# Fitting a minibinder to ribosomal protein uL16

The surface covered by this binder runs across several strands, one side of a helix and the neighboring loops, mixing exposed aromatic rings and prolines with charged side chains. It belongs to large ribosomal subunit protein uL16 from Nitratidesulfovibrio vulgaris. The binder, 70 residues long, lays two helices against it.

Target sequence: MLSPRKVKFRKWQKGRNKGVATRGATVAFGDIGLKAIEHGKLTSQQIEAARIAMMRHIKRGGKVWIRIFPDRPVTAKPLETRQGSGKGSPVGWCAPVKPGRVLYEIKGVSLELAKEALTRAAHKLPVKTVIVVREGV

Starting binder: MSLEAQIDEVFAQMMQVEAEFQREAKALGGKDKKAIEELFREKSKIYEALYRKYKRLFELLSEEMEREAQ

Modelled complex:
Amino acid sequence: MLSPRKVKFRKWQKGRNKGVATRGATVAFGDIGLKAIEHGKLTSQQIEAARIAMMRHIKRGGKVWIRIFPDRPVTAKPLETRQGSGKGSPVGWCAPVKPGRVLYEIKGVSLELAKEALTRAAHKLPVKTVIVVREGV
Amino acid sequence: MSLEAQIDEVFAQMMQVEAEFQREAKALGGKDKKAIEELFREKSKIYEALYRKYKRLFELLSEEMEREAQ
């Protein structure tokens, strides 16, 4: 049962309100995850392609969590308007990432299968990544 | 519907909005910047509402897991 211990003395009101386990730098929902180790931008197409690659490899029985989201609009200029003044047209959304950001998490399959699935996802992404295991075993 | 199922549904809806933008923008061609900007503005309203819901669902799931771990 839920308890009123949330009123314990702390300057706590901020991180917990936003889900303290979702800082984006640790595996929070699954057992194993894929973490970026360099800066970059992921397009929505890349994010979806990686998701599909993982799901195809797992086939069934597992759960995939997408921890990175393409929330930033992207514009592009036509070829003939080269650099200079003038605005590009919208072309979609991307997700800026920094080193340490968890991108995907997997639960409900063997560690070996999950590592293989995450490796396939990494091949779809434009940034280097590492596989990380949920802290606390 | 579970929070996990709602998260999956919202993600699918966002990908659908993005795909609709790409398809409709392609049909307009590249020369009518005003039309593309208006299309993007309309799709963005829906996309951003879905994104706020997506973030909120993850926060709720995190809180639920934290309560269950107590």
């Amino acid at each position: 049962m839920l308890s009123p211990r949330k009123v314990k003395f702390r300057k706590w009101q901020k991180g917990r309100n936003k889900g303290v386990a979702t800082r984006g730098a640790t595996v929070a929902f699954g057992d194993i995850g894929l973490k970026a180790i360099e800066h970059g931008k992921l397009t929505s197409q890349q994010i979806e392609a990686a998701r599909i690659a993982m799901m195809r490899h797992i086939k069934r029985g597992g759960k995939v969590w997408i921890r990175i989201f393409p929330d930033r609009p992207v514009t592009a200029k036509p070829l003939e308007t080269r650099q200079g003044s003038g605005k590009g047209s919208p072309v979609g959304w991307c997700a800026p990432v920094k080193p340490g950001r968890v991108l995907y998490e997997i639960k409900g399959v063997s560690l070996e299968l999950a590592k293989e699935a995450l490796t396939r996802a990494a091949h779809k992404l434009p940034v280097k990544t590492v596989i990380v295991v949920r802290e606390g075993v | 519907m579970s929070l996990e199922a709602q998260i999956d549904e919202v993600f699918a809806q966002m990908m659908q909005v993005e795909a609709e933008f790409q398809r409709e923008a392609k049909a307009l061609g590249g020369k009518d910047k005003k039309a593309i900007e208006e299309l993007f503005r309309e799709k963005s309203k829906i996309y951003e509402a879905l994104y706020r819901k997506y973030k909120r669902l993850f926060e709720l799931l995190s809180e639920e897991m934290e309560r269950e771990a107590q």

All structures and binding outcomes here are computed, and none has been tested by experiment. Each step mutates the current lead, the best design so far, and is judged against it. Mutations always refer to the binder and carry forward only where stated.

## Step 1: E18Q and F21A

In helix 1, binder Glu18 hydrogen-bonds to target Ser44 and Gln45 and touches Trp93; binder Phe21 rests on target Pro90, Val91 and Trp93. Should E18Q and F21A go into affinity maturation?

Prediction: No; together they seem to undermine binding severely. No reliable placement of the binder emerges. Losing the aromatic ring is a plausible cause, though neither mutation is isolated.

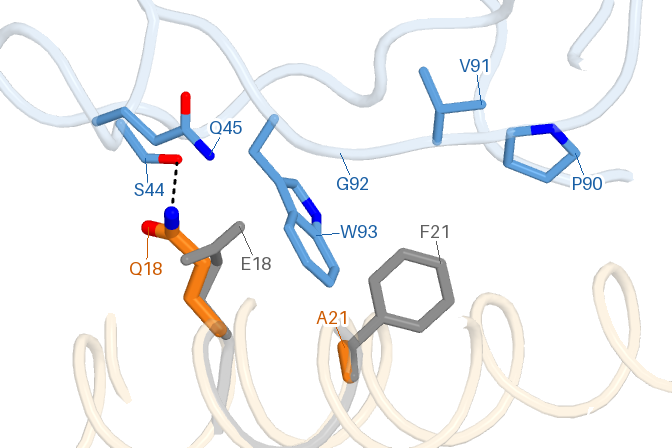
E18Q and F21A near target Ser44, Gln45, Pro90 and Trp93, with old side chains gray, new ones orange and target residues blue. These views use one predicted model apiece and draw its polar contacts as dashes; the text counts only contacts that most of the models share.

## Step 2: F58M

In helix 2, binder Phe58 lies against target Phe29, Trp65 and Arg67. Could F58M weaken the interaction?

Prediction: Yes, it likely does. Methionine keeps only target Phe29, suggesting that a broad ring spans this patch better than a flexible chain.

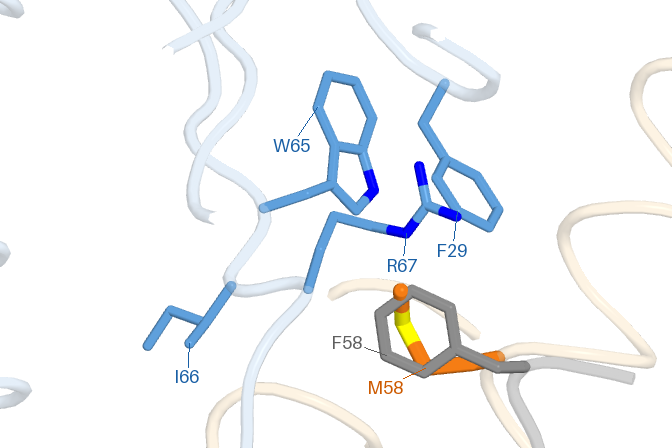
F58M beside target Phe29, Trp65 and Arg67.

## Step 3: D8T and E59D

Binder Asp8 forms a salt bridge with target Lys63, while binder Glu59 has no lasting partner. Do D8T and E59D affect binding?

Prediction: They seem to; modeled binding weakens. Binder Thr8 loses contact, and binder Asp59 meets target Lys18. The lost bridge may be responsible, even though binder Glu4 takes over the pairing.

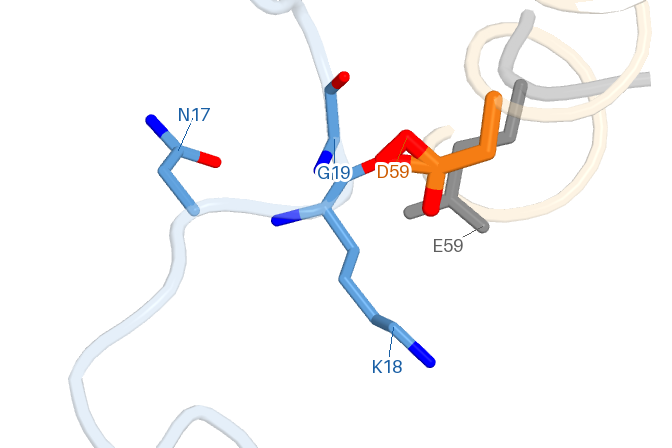
E59D near target Asn17, Lys18 and Gly19.

## Step 4: F58L and M65E

Binder Phe58 and Met65 share target Phe29, and the former also reaches target Trp65 and Arg67. Is binding up, down or flat after F58L and M65E?

Prediction: Sharply down, with no dependable bound arrangement. Removing a ring while adding charge probably suits this aromatic patch poorly.

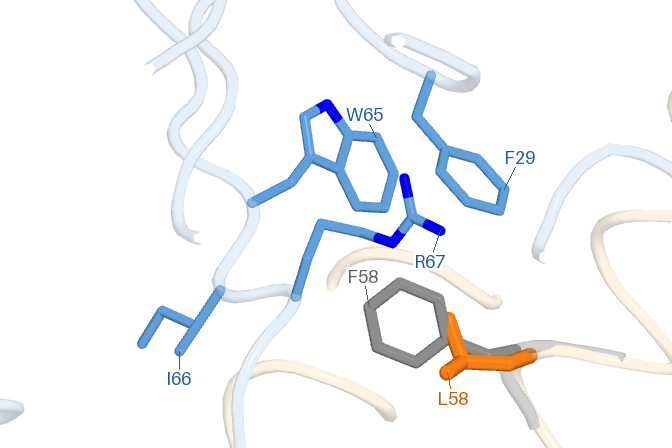
F58L, overlaid on the earlier design's pose, near target Phe29, Trp65 and Arg67.

## Step 5: F21Y and F40W

Binder Phe21 covers target Pro90, Val91 and Trp93; binder Phe40 covers target Pro73, Pro90, Gly92 and Trp93. Is F21Y with F40W an upgrade over the current lead?

Prediction: No, it is a downgrade. Binder Trp40 keeps the same partners, while binder Tyr21 hydrogen-bonds to the target's Pro90 backbone but leaves Trp93. Binder Glu37 also loses target Pro90, so the bulkier pair may shift the fit.

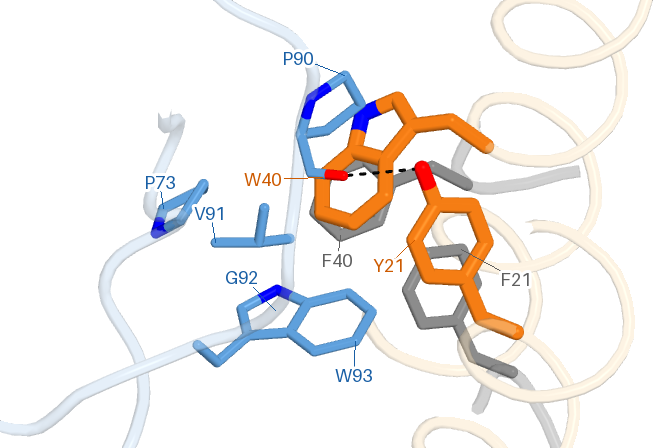
F21Y and F40W around target Pro73, Pro90, Val91 and Trp93.

## Step 6: F21N and R67T

Binder Phe21 sits on target Pro90, Val91 and Trp93, whereas the binder's Arg67 makes no persistent contact. Do F21N and R67T belong in the next round?

Prediction: No; expected binding falls steeply. Binder Asn21 only grazes the target, and binder Thr67 stays unengaged. A small polar group probably cannot replace the ring's hydrophobic cover.

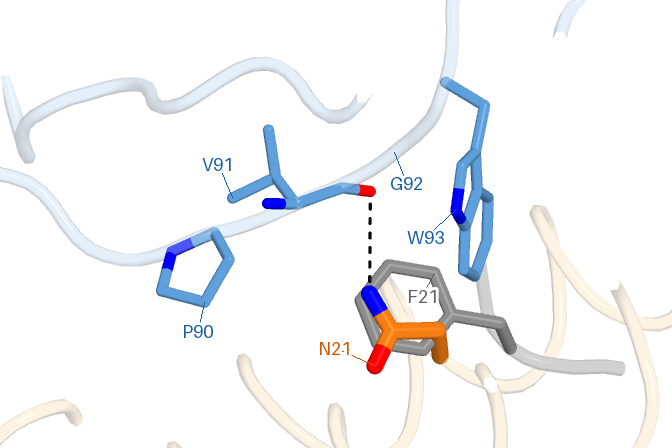
F21N beside target Pro90, Val91, Gly92 and Trp93.

## Step 7: F11R and E18K

Binder Phe11 contacts target Arg51, Ile66 and Phe69; binder Glu18 hydrogen-bonds to target Ser44 and Gln45. Could F11R and E18K weaken the interaction?

Prediction: Yes, likely by a lot. Binder Arg11 puts positive charge beside target Arg51, and binder Lys18 touches its neighbors without hydrogen bonding. Repulsion and lost polar contacts may both contribute.

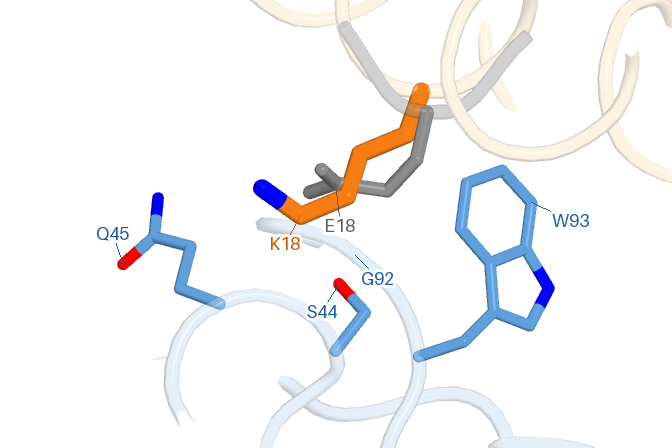
E18K near target Ser44, Gln45 and Trp93.

## Step 8: Y51H

Binder Tyr51 leans on target Phe69 and Asp71, hydrogen-bonding to the latter. Does Y51H change how well the binder binds?

Prediction: It seems to; computed binding improves, and Y51H joins the current lead. Histidine keeps these neighbors without the hydrogen bond, and binder Phe11 gains target Ile47. The smaller ring may let the helices settle better.

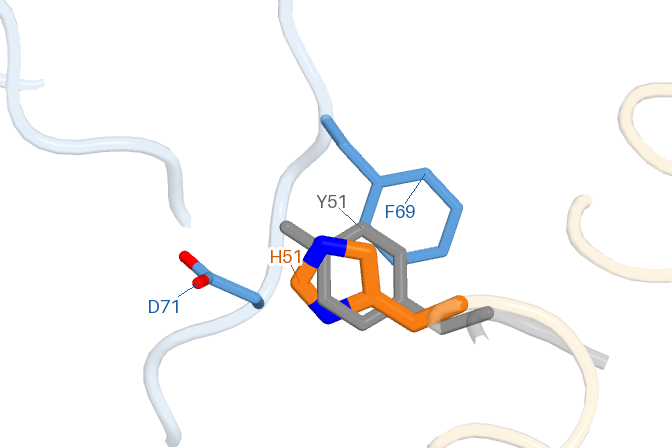
Y51H against target Phe69 and Asp71.

## Step 9: Q22S and E59D

Binder Gln22 hydrogen-bonds to the backbone of target Val91; binder Glu59 has no regular contact. Up, down or flat after Q22S and E59D?

Prediction: Down. Binder Ser22 loses the backbone bond, presumably because it is too short, and binder Asp59 merely brushes target Arg23. Either mutation could contribute.

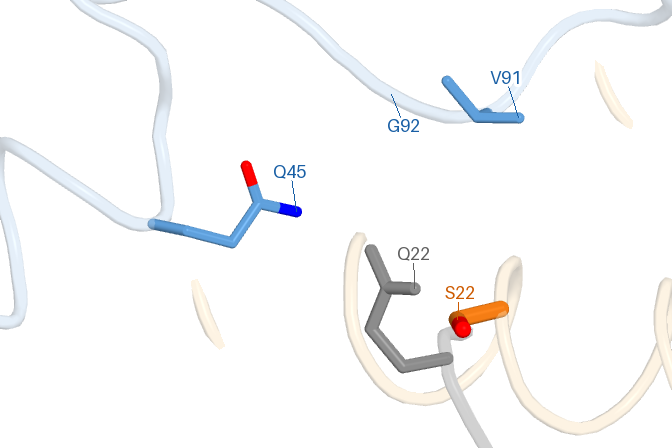
Q22S near target Gln45, Val91 and Gly92.

## Step 10: H51Y and M65L

Binder His51 touches target Phe69 and Asp71, and binder Met65 touches target Phe29. Do H51Y and M65L improve on the current lead?

Prediction: No, they set it back. Tyrosine restores the hydrogen bond to target Asp71, and leucine retains target Phe29. Undoing step 8 may be explanation enough, leaving leucine's effect uncertain.

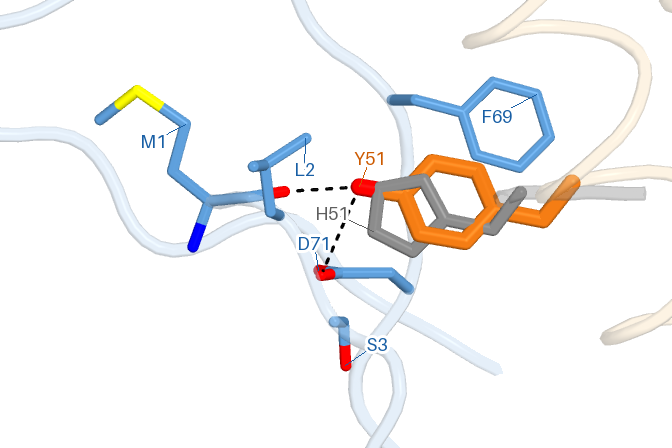
H51Y with target Met1, Leu2, Ser3, Phe69 and Asp71.

## Step 11: E18D and F58W

Binder Glu18 engages target Ser44, Gln45 and Trp93; binder Phe58 spans target Phe29, Trp65 and Arg67. Should E18D and F58W go into affinity maturation?

Prediction: Optional; modeled binding seems unaffected, and the current lead stays. Each replacement keeps its predecessor's partners, plausibly because the polar group and broad aromatic face survive.

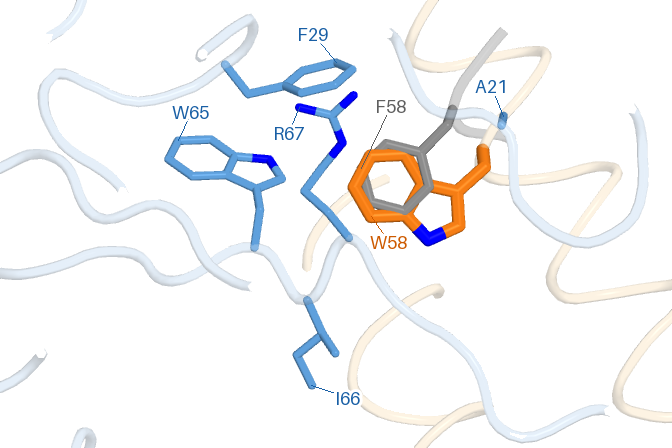
F58W against target Phe29, Trp65 and Arg67.

## Step 12: H51R and S62I

Binder His51 adjoins target Phe69 and Asp71, while binder Ser62 adjoins target Phe29. Might H51R and S62I loosen the interaction?

Prediction: Yes, it likely weakens greatly. The complex is too uncertain for its contacts to explain why. Long, charged arginine or branched isoleucine might fit poorly where compact residues sit.

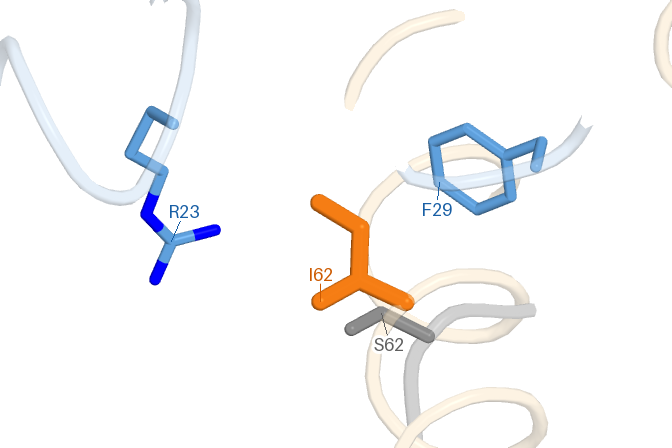
S62I, superimposed on the earlier design's pose, near target Arg23 and Phe29.

## Step 13: E18D and E59M

Binder Glu18 hydrogen-bonds to target Ser44 and Gln45; binder Glu59 lacks a stable contact. Do E18D and E59M alter binding?

Prediction: They do not appear to, and neither is kept. Binder Asp18 holds target Ser44 and Trp93 but drops Gln45, hinting that this last bond is dispensable. Binder Met59 finds no partner.

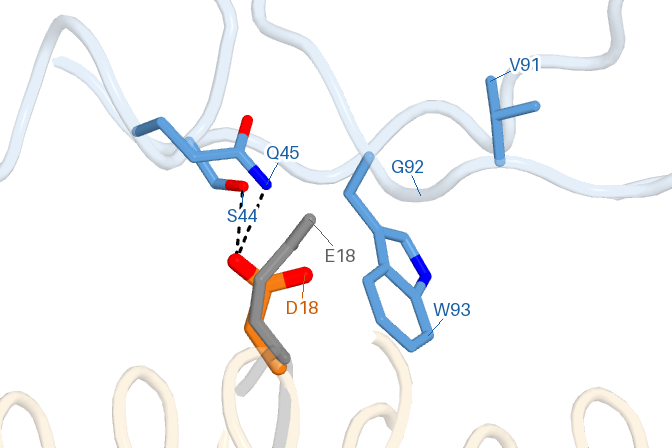
E18D beside target Ser44, Gln45 and Trp93.

## Step 14: F11W and Y54W

Binder Phe11 now touches target Ile47, Arg51 and Ile66. Binder Tyr54 meets target Phe69 and hydrogen-bonds to the Ile66 backbone. Does binding go up, go down or stay flat with F11W and Y54W?

Prediction: Up, and both enter the current lead. Binder Trp11 nestles among target Ile47, Ile66, Phe69 and Pro70 and hydrogen-bonds to Glu48. Binder Trp54 gives up the backbone bond and spreads over target Arg67, Ile68 and Phe69. Larger rings probably fill this mostly nonpolar region better, although the credit cannot be divided.

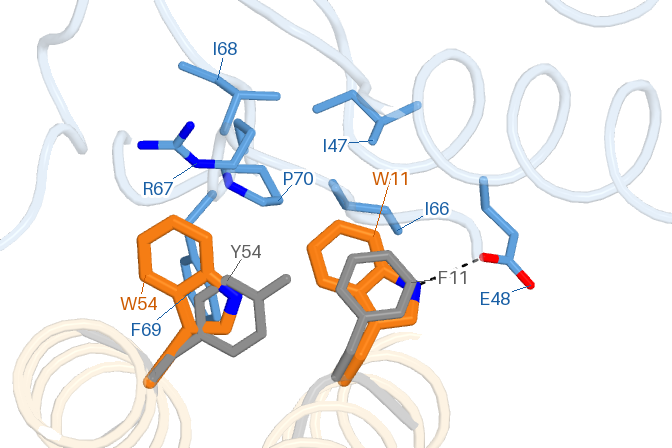
F11W and Y54W among target Ile47, Glu48 and Ile66 through Pro70.

## Step 15: S62E

Binder Ser62 borders target Phe29. Is S62E an upgrade?

Prediction: No, it is a sideways move and is not retained. Glutamate keeps the contact, perhaps leaving its charged tip in water.

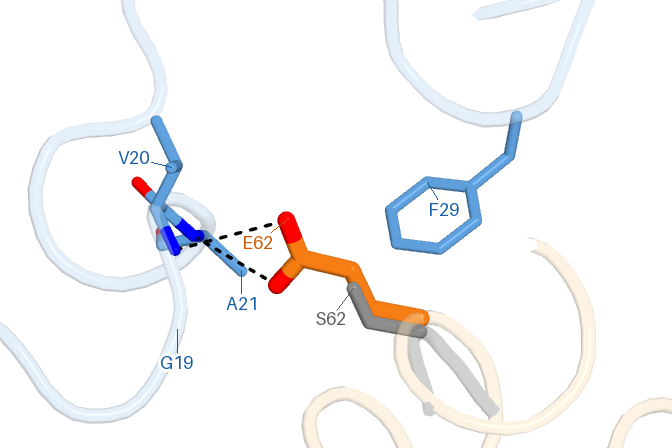
S62E near target Val20, Ala21 and Phe29.

## Step 16: F40V

Binder Phe40 lies over target Pro73, Pro90, Gly92 and Trp93. Should F40V go into the next round?

Prediction: Optional; expected binding is similar, and phenylalanine stays. Valine only skims the target, but the binder's Ser44 gains a hydrogen bond to target Trp93, which may offset the lost packing.

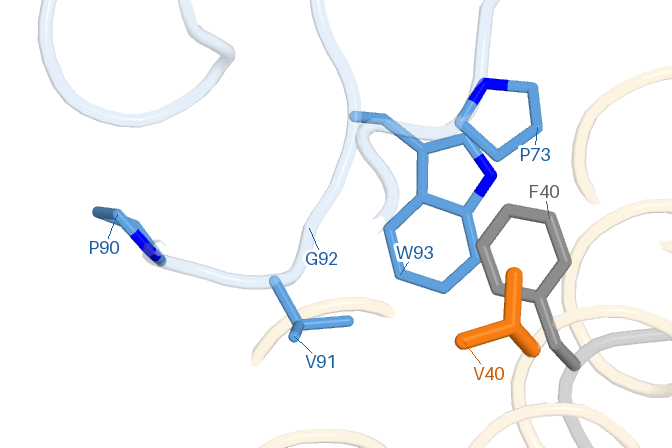
F40V beside target Pro73, Pro90, Val91 and Trp93.

## Step 17: E4S and Y47N

Binder Glu4 touches target Trp65. Binder Tyr47 contacts target Phe69, Pro70 and Trp93 and hydrogen-bonds to the Pro70 backbone. Could E4S and Y47N weaken the interaction?

Prediction: Unlikely; they are expected to strengthen it, and both join the current lead. Binder Ser4 hydrogen-bonds to target Trp65, while binder Asn47 preserves the backbone bond and the contact with target Trp93. Binder Met14, Val17 and Ser44 now reach that ring too, perhaps because asparagine frees space. Neither mutation is tested alone.

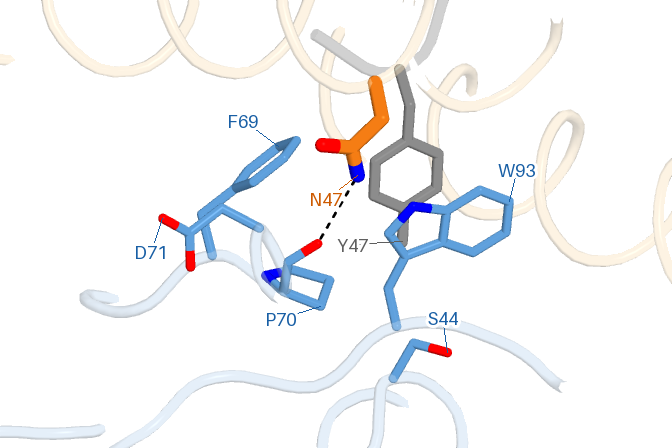
Y47N near target Phe69, Pro70, Asp71 and Trp93.

## Step 18: E18N

Binder Glu18 still hydrogen-bonds to target Ser44 and Gln45 and rests on Trp93. Does E18N affect binding?

Prediction: Apparently not, so glutamate stays. Asparagine retains target Ser44 and Trp93, suggesting that hydrogen bonding matters more here than negative charge.

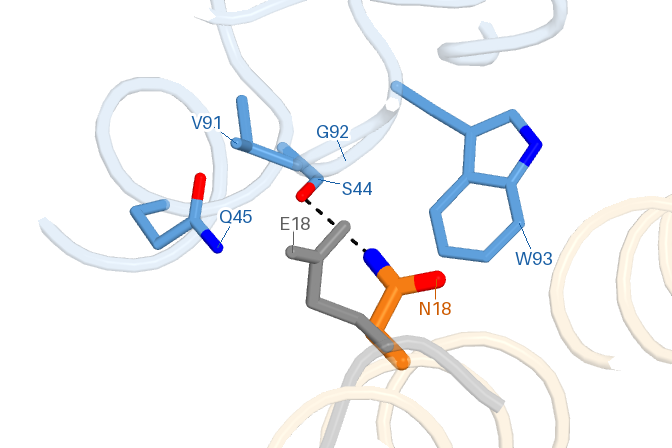
E18N beside target Ser44, Gln45 and Trp93.

## The design with E4S, F11W, Y47N, Y51H and Y54W

The best design overall comes from step 17. It is predicted to bind far better than the starting binder, with a confidently modeled interface.

Final binder: MSLSAQIDEVWAQMMQVEAEFQREAKALGGKDKKAIEELFREKSKINEALHRKWKRLFELLSEEMEREAQ

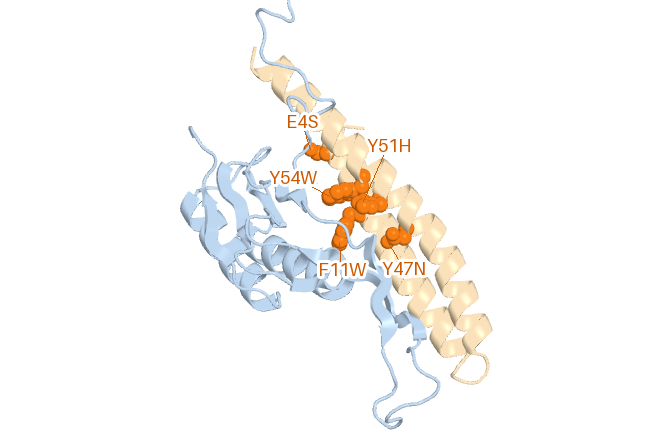
The whole final complex, with the target pale blue, the binder pale orange and side chains that differ from the start as orange spheres.

## What this target wants

The predictions favor broad aromatic side chains in three places: phenylalanine at binder position 21 over target Pro90, Val91 and Trp93; the tryptophan pair at 11 and 54 around target Phe69; and phenylalanine or tryptophan at 58 across target Phe29 and Trp65.

Elsewhere they favor compact polar residues: histidine at binder position 51, and asparagine at 47 together with serine at 4. Position 18 accepts glutamate, aspartate or asparagine, each hydrogen-bonding to target Ser44. Binder Asp8 and Gln22 seem worth keeping for their links to target Lys63 and Val91, though that evidence comes from paired mutations. Position 40 tolerates valine, and 62 tolerates glutamate.

The predictions argue against removing the ring at binder position 21 or 58, enlarging 21 and 40 together, or placing positive charges at 11 and 18 near the target's helix. Arginine at 51 with isoleucine at 62 also fares badly. An extra hydrogen bond is no guarantee of better predicted binding, as tyrosine at 51 shows.